Interviewer: How does a nanobody grip a site where greasy side chains lie among acids and bases, spread over helices and a loop? Ours faces an ATP-binding protein from Nitrospirota.

The target is: MKETLLEIPSHPKYLSVVRSVIKKLCEIFNVEDSITEDLKLAVDEACTNIIRHAYRDDFTRKISIRLRVSRRRFQAIIEDDGEQTPEQALRGRDLDDVRPGGLGMHFIKKTFDEVRYERHKDINRLTLSREL

The starting nanobody is: EVQLQESGGGLVQAGGSLRLSCAASGSSSEYVVSGWYRQAPGKQREVVAVIYGSSYTYYVDSVKGRFTISRDNAKNTVYLQMNSLKPEDTAVYYCNVYRMDDDYEEEWGKGTLVTVSS

A model of the two together, with the target as the first chain:
Amino acid sequence: MKETLLEIPSHPKYLSVVRSVIKKLCEIFNVEDSITEDLKLAVDEACTNIIRHAYRDDFTRKISIRLRVSRRRFQAIIEDDGEQTPEQALRGRDLDDVRPGGLGMHFIKKTFDEVRYERHKDINRLTLSREL
Amino acid sequence: EVQLQESGGGLVQAGGSLRLSCAASGSSSEYVVSGWYRQAPGKQREVVAVIYGSSYTYYVDSVKGRFTISRDNAKNTVYLQMNSLKPEDTAVYYCNVYRMDDDYEEEWGKGTLVTVSS
């Protein structure tokens, strides 16, 4: 499967670039508009979590995003070299947390069939996969 | 910059209904995660309902079947329909949006009081 690789600064304003690339790739493979919007939002939420939690709002870092799109599957592989995300945040268990960001993981898990988080040495990798 | 204006709160008897509205102004964005939260006296603010993306909704268990969150994109407005209200629903209700434009920021409304009398 062909992939598109993006590397962006860890600043929220660059997330629009990621969303534009996702939109264009989904258009190429005729992905339904509502699914495309959900994919854009879920990947944006994943990147926002990296900026806020892995990098603690350090905007001088980088996020690597690999996108693999076909007519039957969407996959995003998102890597950072920040702090490892706590297991409880990965579960989305903080429904009593008044912050909206804690609910983003629930949306990510509803959007994707597979959500896998791994840490190898100093690299965090979040793999998001969904059948189309 | 997004500005949020809640409306629709008030005093209602148990078993009654209210519809809260949250109008967003200042910019247009198609990537708004919208939610309603509430805070009762002496308690922490809790999630009530959230609408994500195109059709995903979440409700806290205590309101399932009684409350409905919805969005009117043409009016840039999020609603919370509250039916079968109970005294335990008494709280200040806050609208929240999460926008992904430019230098994103999470925006909260100022809150609207809902009082449910027995």
């Amino acid at each position: 499967m062909k992939e598109t690789l993006l590397e962006i600064p860890s600043h929220p304003k660059y997330l629009s670039v990621v969303r534009s690339v996702i939109k264009k790739l989904c258009e190429i493979f005729n992905v339904e508009d509502s699914i495309t919007e959900d994919l854009k939002l879920a990947v944006d939420e994943a990147c926002t979590n990296i900026i806020r939690h892995a990098y603690r709002d350090d905007f001088t870092r980088k996020i690597s995003i690999r996108l693999r799109v076909s007519r039957r599957r969407f996959q995003a592989i998102i890597e950072d070299d920040g702090e490892q995300t706590p297991e409880q945040a990965l579960r989305g268990r903080d429904l009593d947390d008044v912050r909206p960001g804690g609910l983003g993981m629930h949306f990510i898990k509803k959007t994707f069939d597979e959500v896998r988080y791994e840490r190898h040495k100093d690299i965090n990798r979040l793999t998001l996969s969904r059948e189309l | 910059e997004v500005q949020l204006q809640e409306s629709g709160g008030g005093l209602v008897q148990a078993g009654g209904s209210l519809r809260l509205s949250c109008a967003a102004s200042g910019s247009s964005s198609e990537y708004v995660v919208s939610g309603w939260y509430r805070q009762a006296p002496g308690k922490q603010r809790e999630v009530v309902a959230v609408i994500y993306g195109s059709s995903y909704t979440y409700y806290v268990d205590s309101v399932k079947g009684r409350f409905t969150i919805s969005r009117d994109n043409a009016k840039n407005t999020v609603y919370l329909q509250m039916n079968s209200l109970k005294p335990e629903d008494t709280a200040v209700y806050y609208c929240n949006v999460y926008r992904m434009d430019d230098d994103y920021e999470e925006e909260w409304g100022k809150g609207t009081l809902v009082t449910v009398s027995s």

Designer: It has to cover the greasy parts without stranding charges. The structures and binding outcomes here are all computed predictions, not measurements. Numbering runs sequentially along each chain, with no antibody scheme.

Interviewer: The first step is Y58I, in the binder's CDR2. What does the tyrosine touch?

Designer: The start has no reliable pose, so I can't say. The swap is expected to make little difference. The pose stays uncertain, and the start remains the current lead.

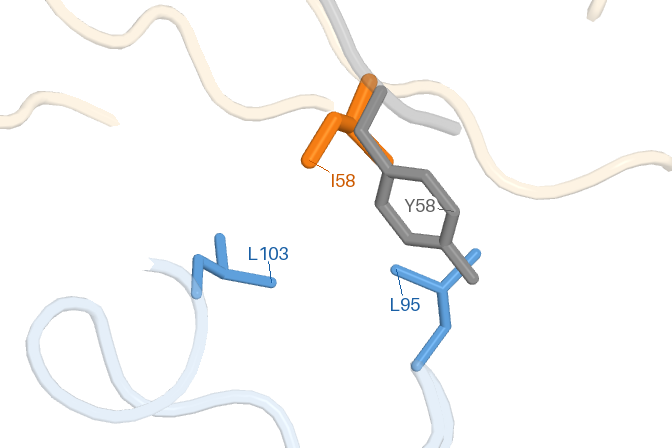
Y58I near target L95 and L103, with the old side chain gray, the new one orange and target residues blue. These views use one predicted model apiece and draw its polar contacts as dashes; the description keeps to bonds found in a majority of the models.

Interviewer: And S55F, in the same loop?

Designer: The serine's contacts are equally unknown. This is expected to help, and becomes the current lead. A pose emerges with F55 against target D38, F107, K110 and T111, probably anchored by ring-to-ring packing.

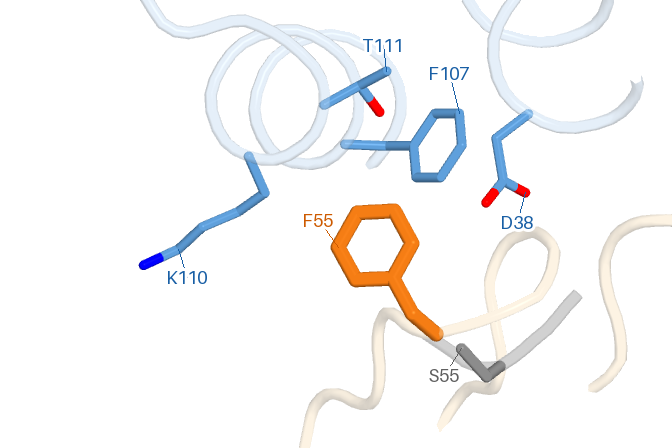
S55F with target D38, F107, K110 and T111.

Interviewer: Next door, Y56 rests on target H106, F107 and K110. What about Y56A?

Designer: It is expected to hurt badly. The pose becomes unreliable, presumably because a methyl cannot cover what the ring does.

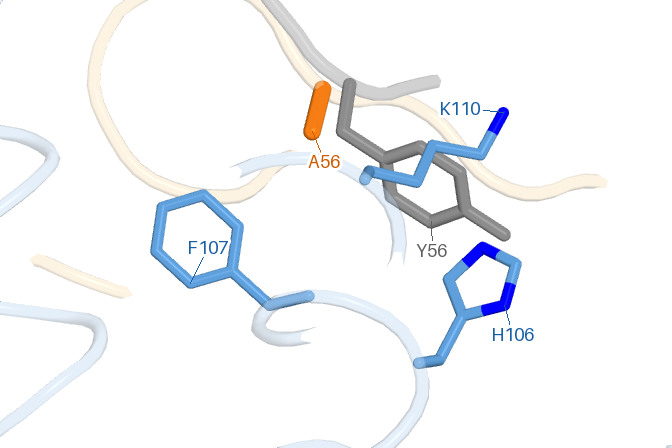
Y56A with target H106, F107 and K110.

Interviewer: Y52M replaces a CDR2 tyrosine that meets target L41, E45, L103, G104 and F107, hydrogen-bonding to E45.

Designer: That should help, and we keep it. M52 contacts only L103 and F107, while binder V33 gains target L41 and P100. A flexible, nonpolar chain may let the surfaces settle together, outweighing the lost bond.

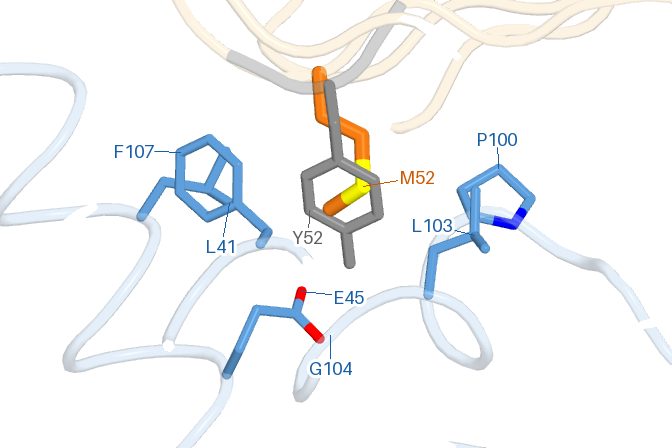
Y52M with target L41, E45, L103 and F107.

Interviewer: Now S54H with D101W. S54 hydrogen-bonds to target D38 through backbone and side chain, and D101, in CDR3, grazes target R19.

Designer: The pair is expected to hurt greatly. H54 keeps those bonds and adds target S34 and E37, and W101 lies on target R19 and L41. But the pose shifts: binder F55 loses F107, V33 loses its contacts, and binder E30 nears the like-charged target E37. Added bulk may displace better packing.

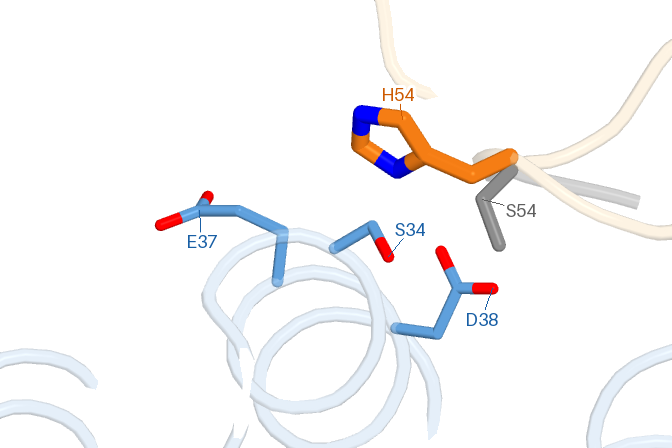
S54H with target S34, E37 and D38.

Interviewer: What about V33I with S54T? V33, in CDR1, touches target L41 and P100, and S54 holds target D38.

Designer: No real change is expected, so the current lead stands. T54 keeps the bonds and adds packing against target S34 and D38, while I33 only brushes target E45. A gain and a loss may cancel.

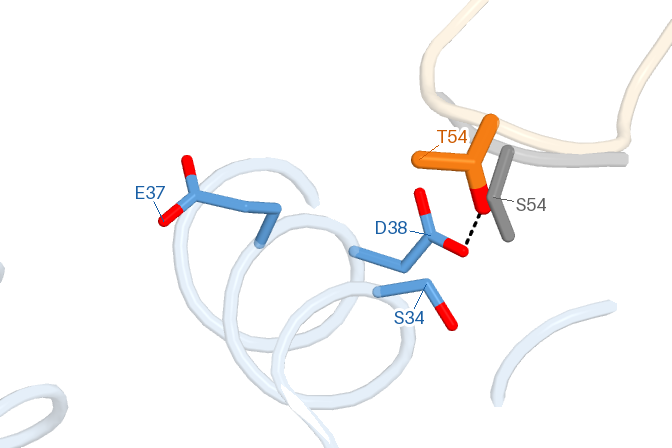
S54T with target S34, E37 and D38.

Interviewer: F55W enlarges the ring sitting among target D38, F107, K110 and T111.

Designer: Expect it to hurt severely. Tryptophan retains only F107 and K110, which suggests it is too big to seat fully.

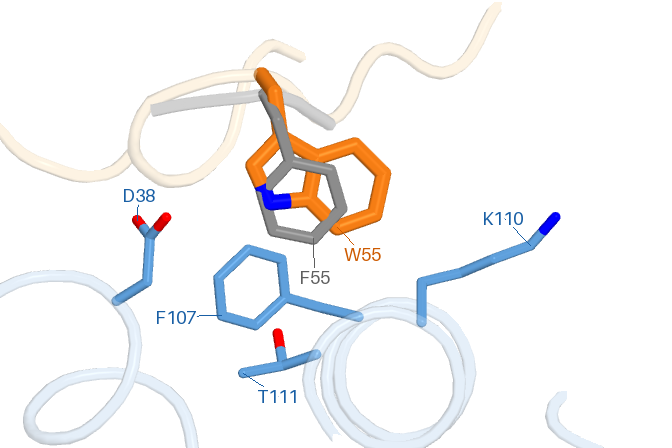
F55W with target D38, F107, K110 and T111.

Interviewer: S54T returns at the D38 contact, now with E30S, at a CDR1 residue with no steady partner.

Designer: Together they are expected to help, and both carry forward. T54 again bonds to D38 and meets S34, and binder D101 gains a backbone hydrogen bond to target R19. S30 finds no partner. Shedding an acid near an acidic helix may matter, but neither swap is tested alone.

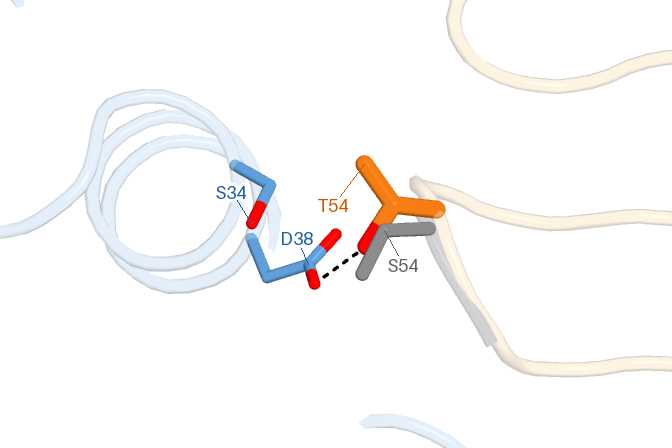
S54T with target S34 and D38.

Interviewer: Then T54K with Y58N? T54 holds target S34 and D38, and Y58 now lies on target L95 and L103.

Designer: This step is expected to hurt heavily, leaving no dependable pose. Lysine may fit poorly despite the nearby acid, or asparagine may leave the leucines uncovered.

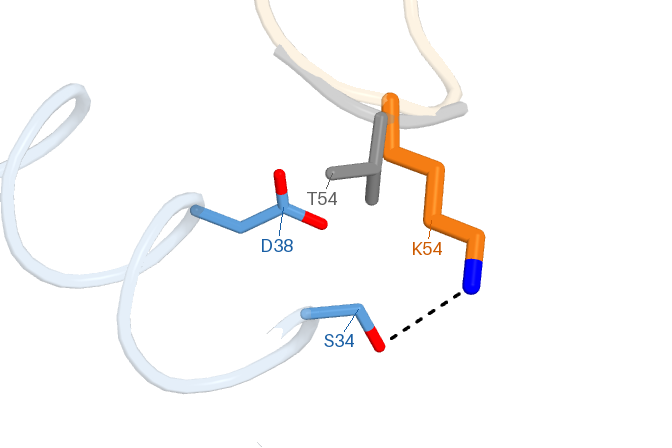
T54K with target S34 and D38.

Interviewer: G53, in CDR2, lightly touches target D38, L41 and F107. How does G53Y fare?

Designer: It should hurt a great deal. The binder no longer docks convincingly. Perhaps there is no room for a side chain, or the loop needs glycine's backbone freedom.

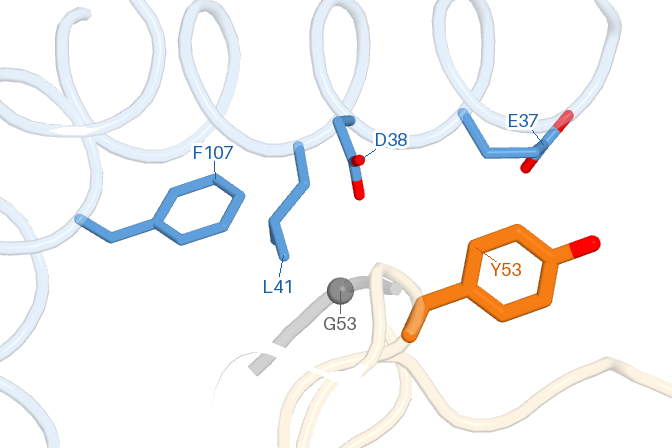
G53Y laid onto the earlier design's pose, with target D38, L41 and F107.

Interviewer: And G53Q at that spot, with D101Q, whose backbone bonds to target R19?

Designer: Again the pair is expected to hurt sharply, with no settled pose. That fits a need for glycine, though D101Q may share the blame.

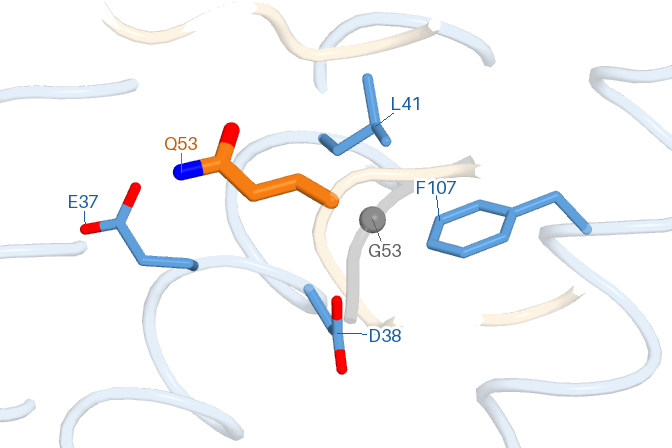
G53Q laid onto the earlier design's pose, with target D38, L41 and F107.

Interviewer: Y58F comes with Y98R. Y58 covers target L95 and L103, and Y98, in CDR3, touches target P100.

Designer: These are expected to help, giving a new current lead. F58 keeps both leucines, and R98 forms a salt bridge with target E45. Binder framework residues E46 and V47 gain contacts with target V98, V47 by a backbone-to-backbone hydrogen bond, and binder M100 bonds to target R19. Pairing the acid is a plausible reason, though the swaps aren't separated.

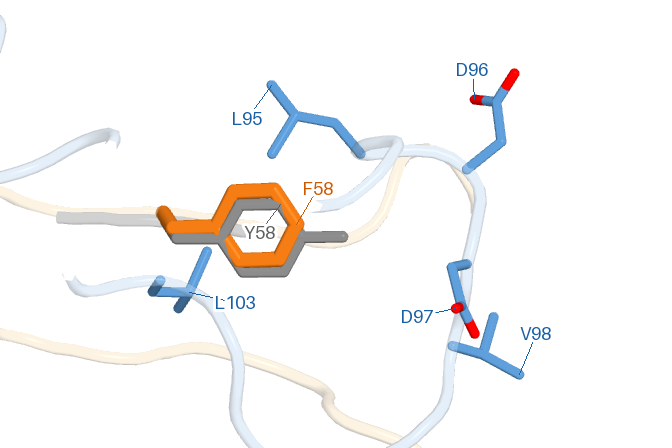
Y58F with target L95, V98 and L103.

Interviewer: F55Y adds just a hydroxyl amid target D38, F107, K110 and T111.

Designer: It is expected to hurt. Y55 hydrogen-bonds to T111 and to the backbones of K110 and T111, yet binder V47 loses its hold on target V98. Accommodating the hydroxyl may tilt the binder.

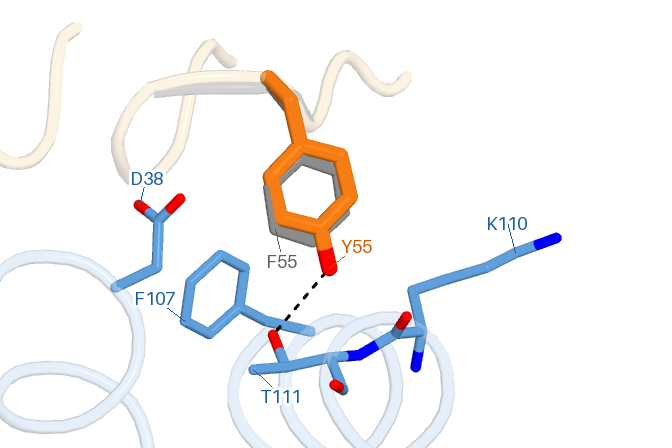
F55Y with target D38, F107, K110 and T111.

Interviewer: What of Y56F with Y104Q? Y56 rests on target F107 and K110, and Y104, in CDR3, on target P12.

Designer: Predicted binding holds about level, and neither is kept. F56 keeps its partners and adds target H106, while Q104 trades P12 for a hydrogen bond to target D44. The hydroxyl at 56 looks dispensable.

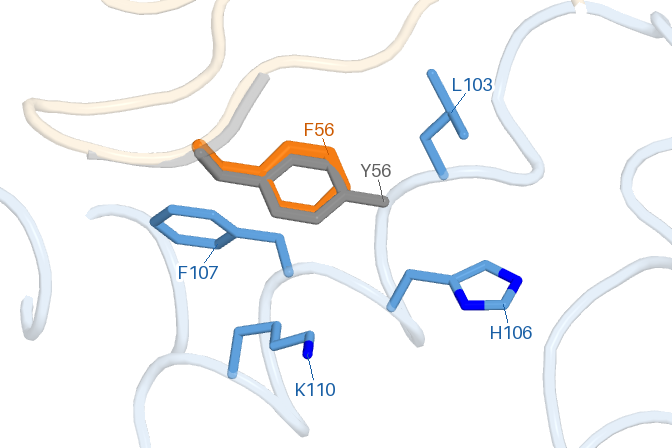
Y56F with target H106, F107 and K110.

Interviewer: D102N removes a CDR3 charge that has no steady contact.

Designer: It is expected neither to help nor to hurt, so we stay put. N102 has no regular partner either, which probably explains it.

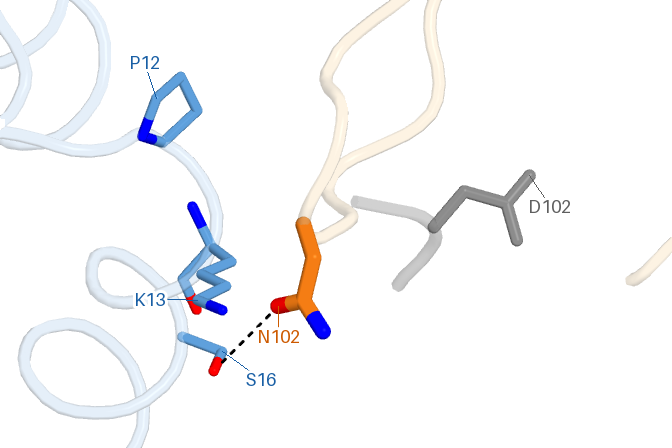
D102N with target P12, K13 and S16, the old binder laid onto the new pose.

Interviewer: How about V33P with D103E? V33 touches target L41, and D103, in CDR3, nothing consistently.

Designer: The combination is expected to hurt. E103 reaches target R52, but P33 loses L41, and the binder's hold on target V98 and K40 slips. Proline may distort the backbone, though it isn't tested alone.

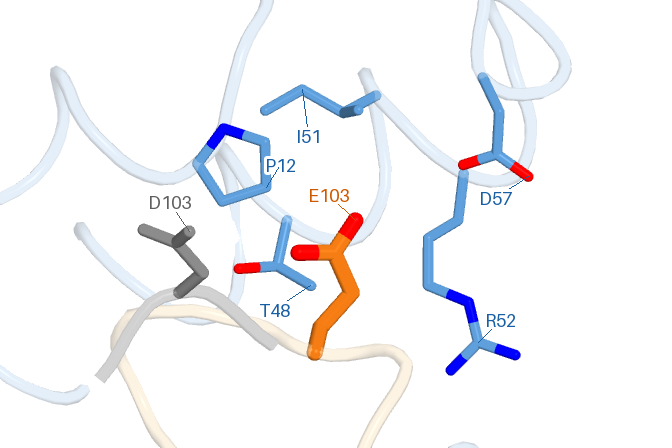
D103E with target P12, T48 and R52, the old binder laid onto the new pose.

Interviewer: Then G53S with F58W? G53 skims target D38, L41 and F107, and F58 covers target L95 and L103.

Designer: They are expected to hurt substantially, and the pose is lost. Even serine may be too much at 53, or tryptophan may crowd the leucines.

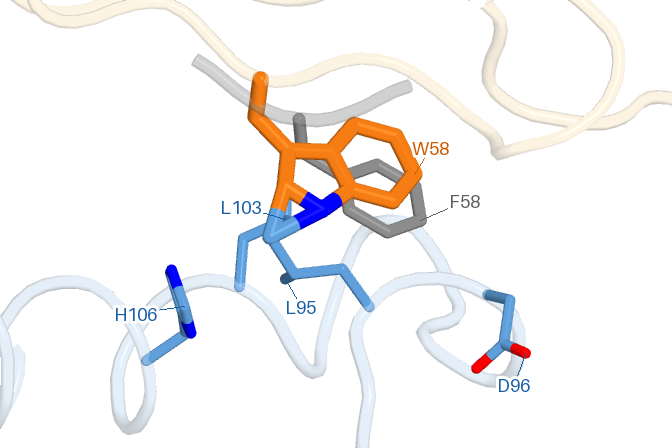
F58W with target L95, L103 and H106.

Interviewer: Which design comes out best overall?

Designer: The one carrying E30S, Y52M, S54T, S55F, Y58F and Y98R. It is predicted to bind far better than the start, with a confidently modelled interface.

Its sequence is: EVQLQESGGGLVQAGGSLRLSCAASGSSSSYVVSGWYRQAPGKQREVVAVIMGTFYTFYVDSVKGRFTISRDNAKNTVYLQMNSLKPEDTAVYYCNVRRMDDDYEEEWGKGTLVTVSS

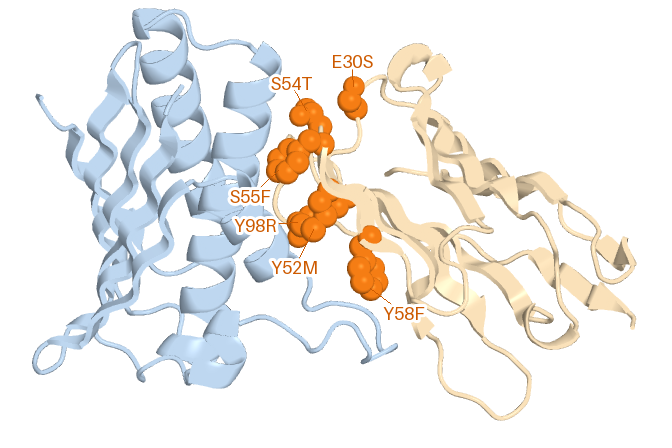
The final complex, target pale blue and binder pale orange, with side chains that differ from the start as orange spheres.

Interviewer: So what does this target want?

Designer: The predictions favor a largely nonpolar CDR2 over target L95, L103 and F107: methionine at binder position 52, phenylalanine at 55, and aromatic rings at 56 and 58. They favor keeping glycine at 53, a small hydroxyl side chain at 54 for target D38, and valine at 33 against target L41. Arginine at 98 pairs with target E45, while binder M100 covers target R19, K40 and L41, and the framework holds the target's loop around V98.

They disfavor trimming 56 to alanine, enlarging the ring at 55 or adding a hydroxyl to it, and replacing G53. Bulk at 54 and proline at 33 are suspect too, though seen only in paired swaps. An extra hydrogen bond counts for little in these predictions when contacts elsewhere slip.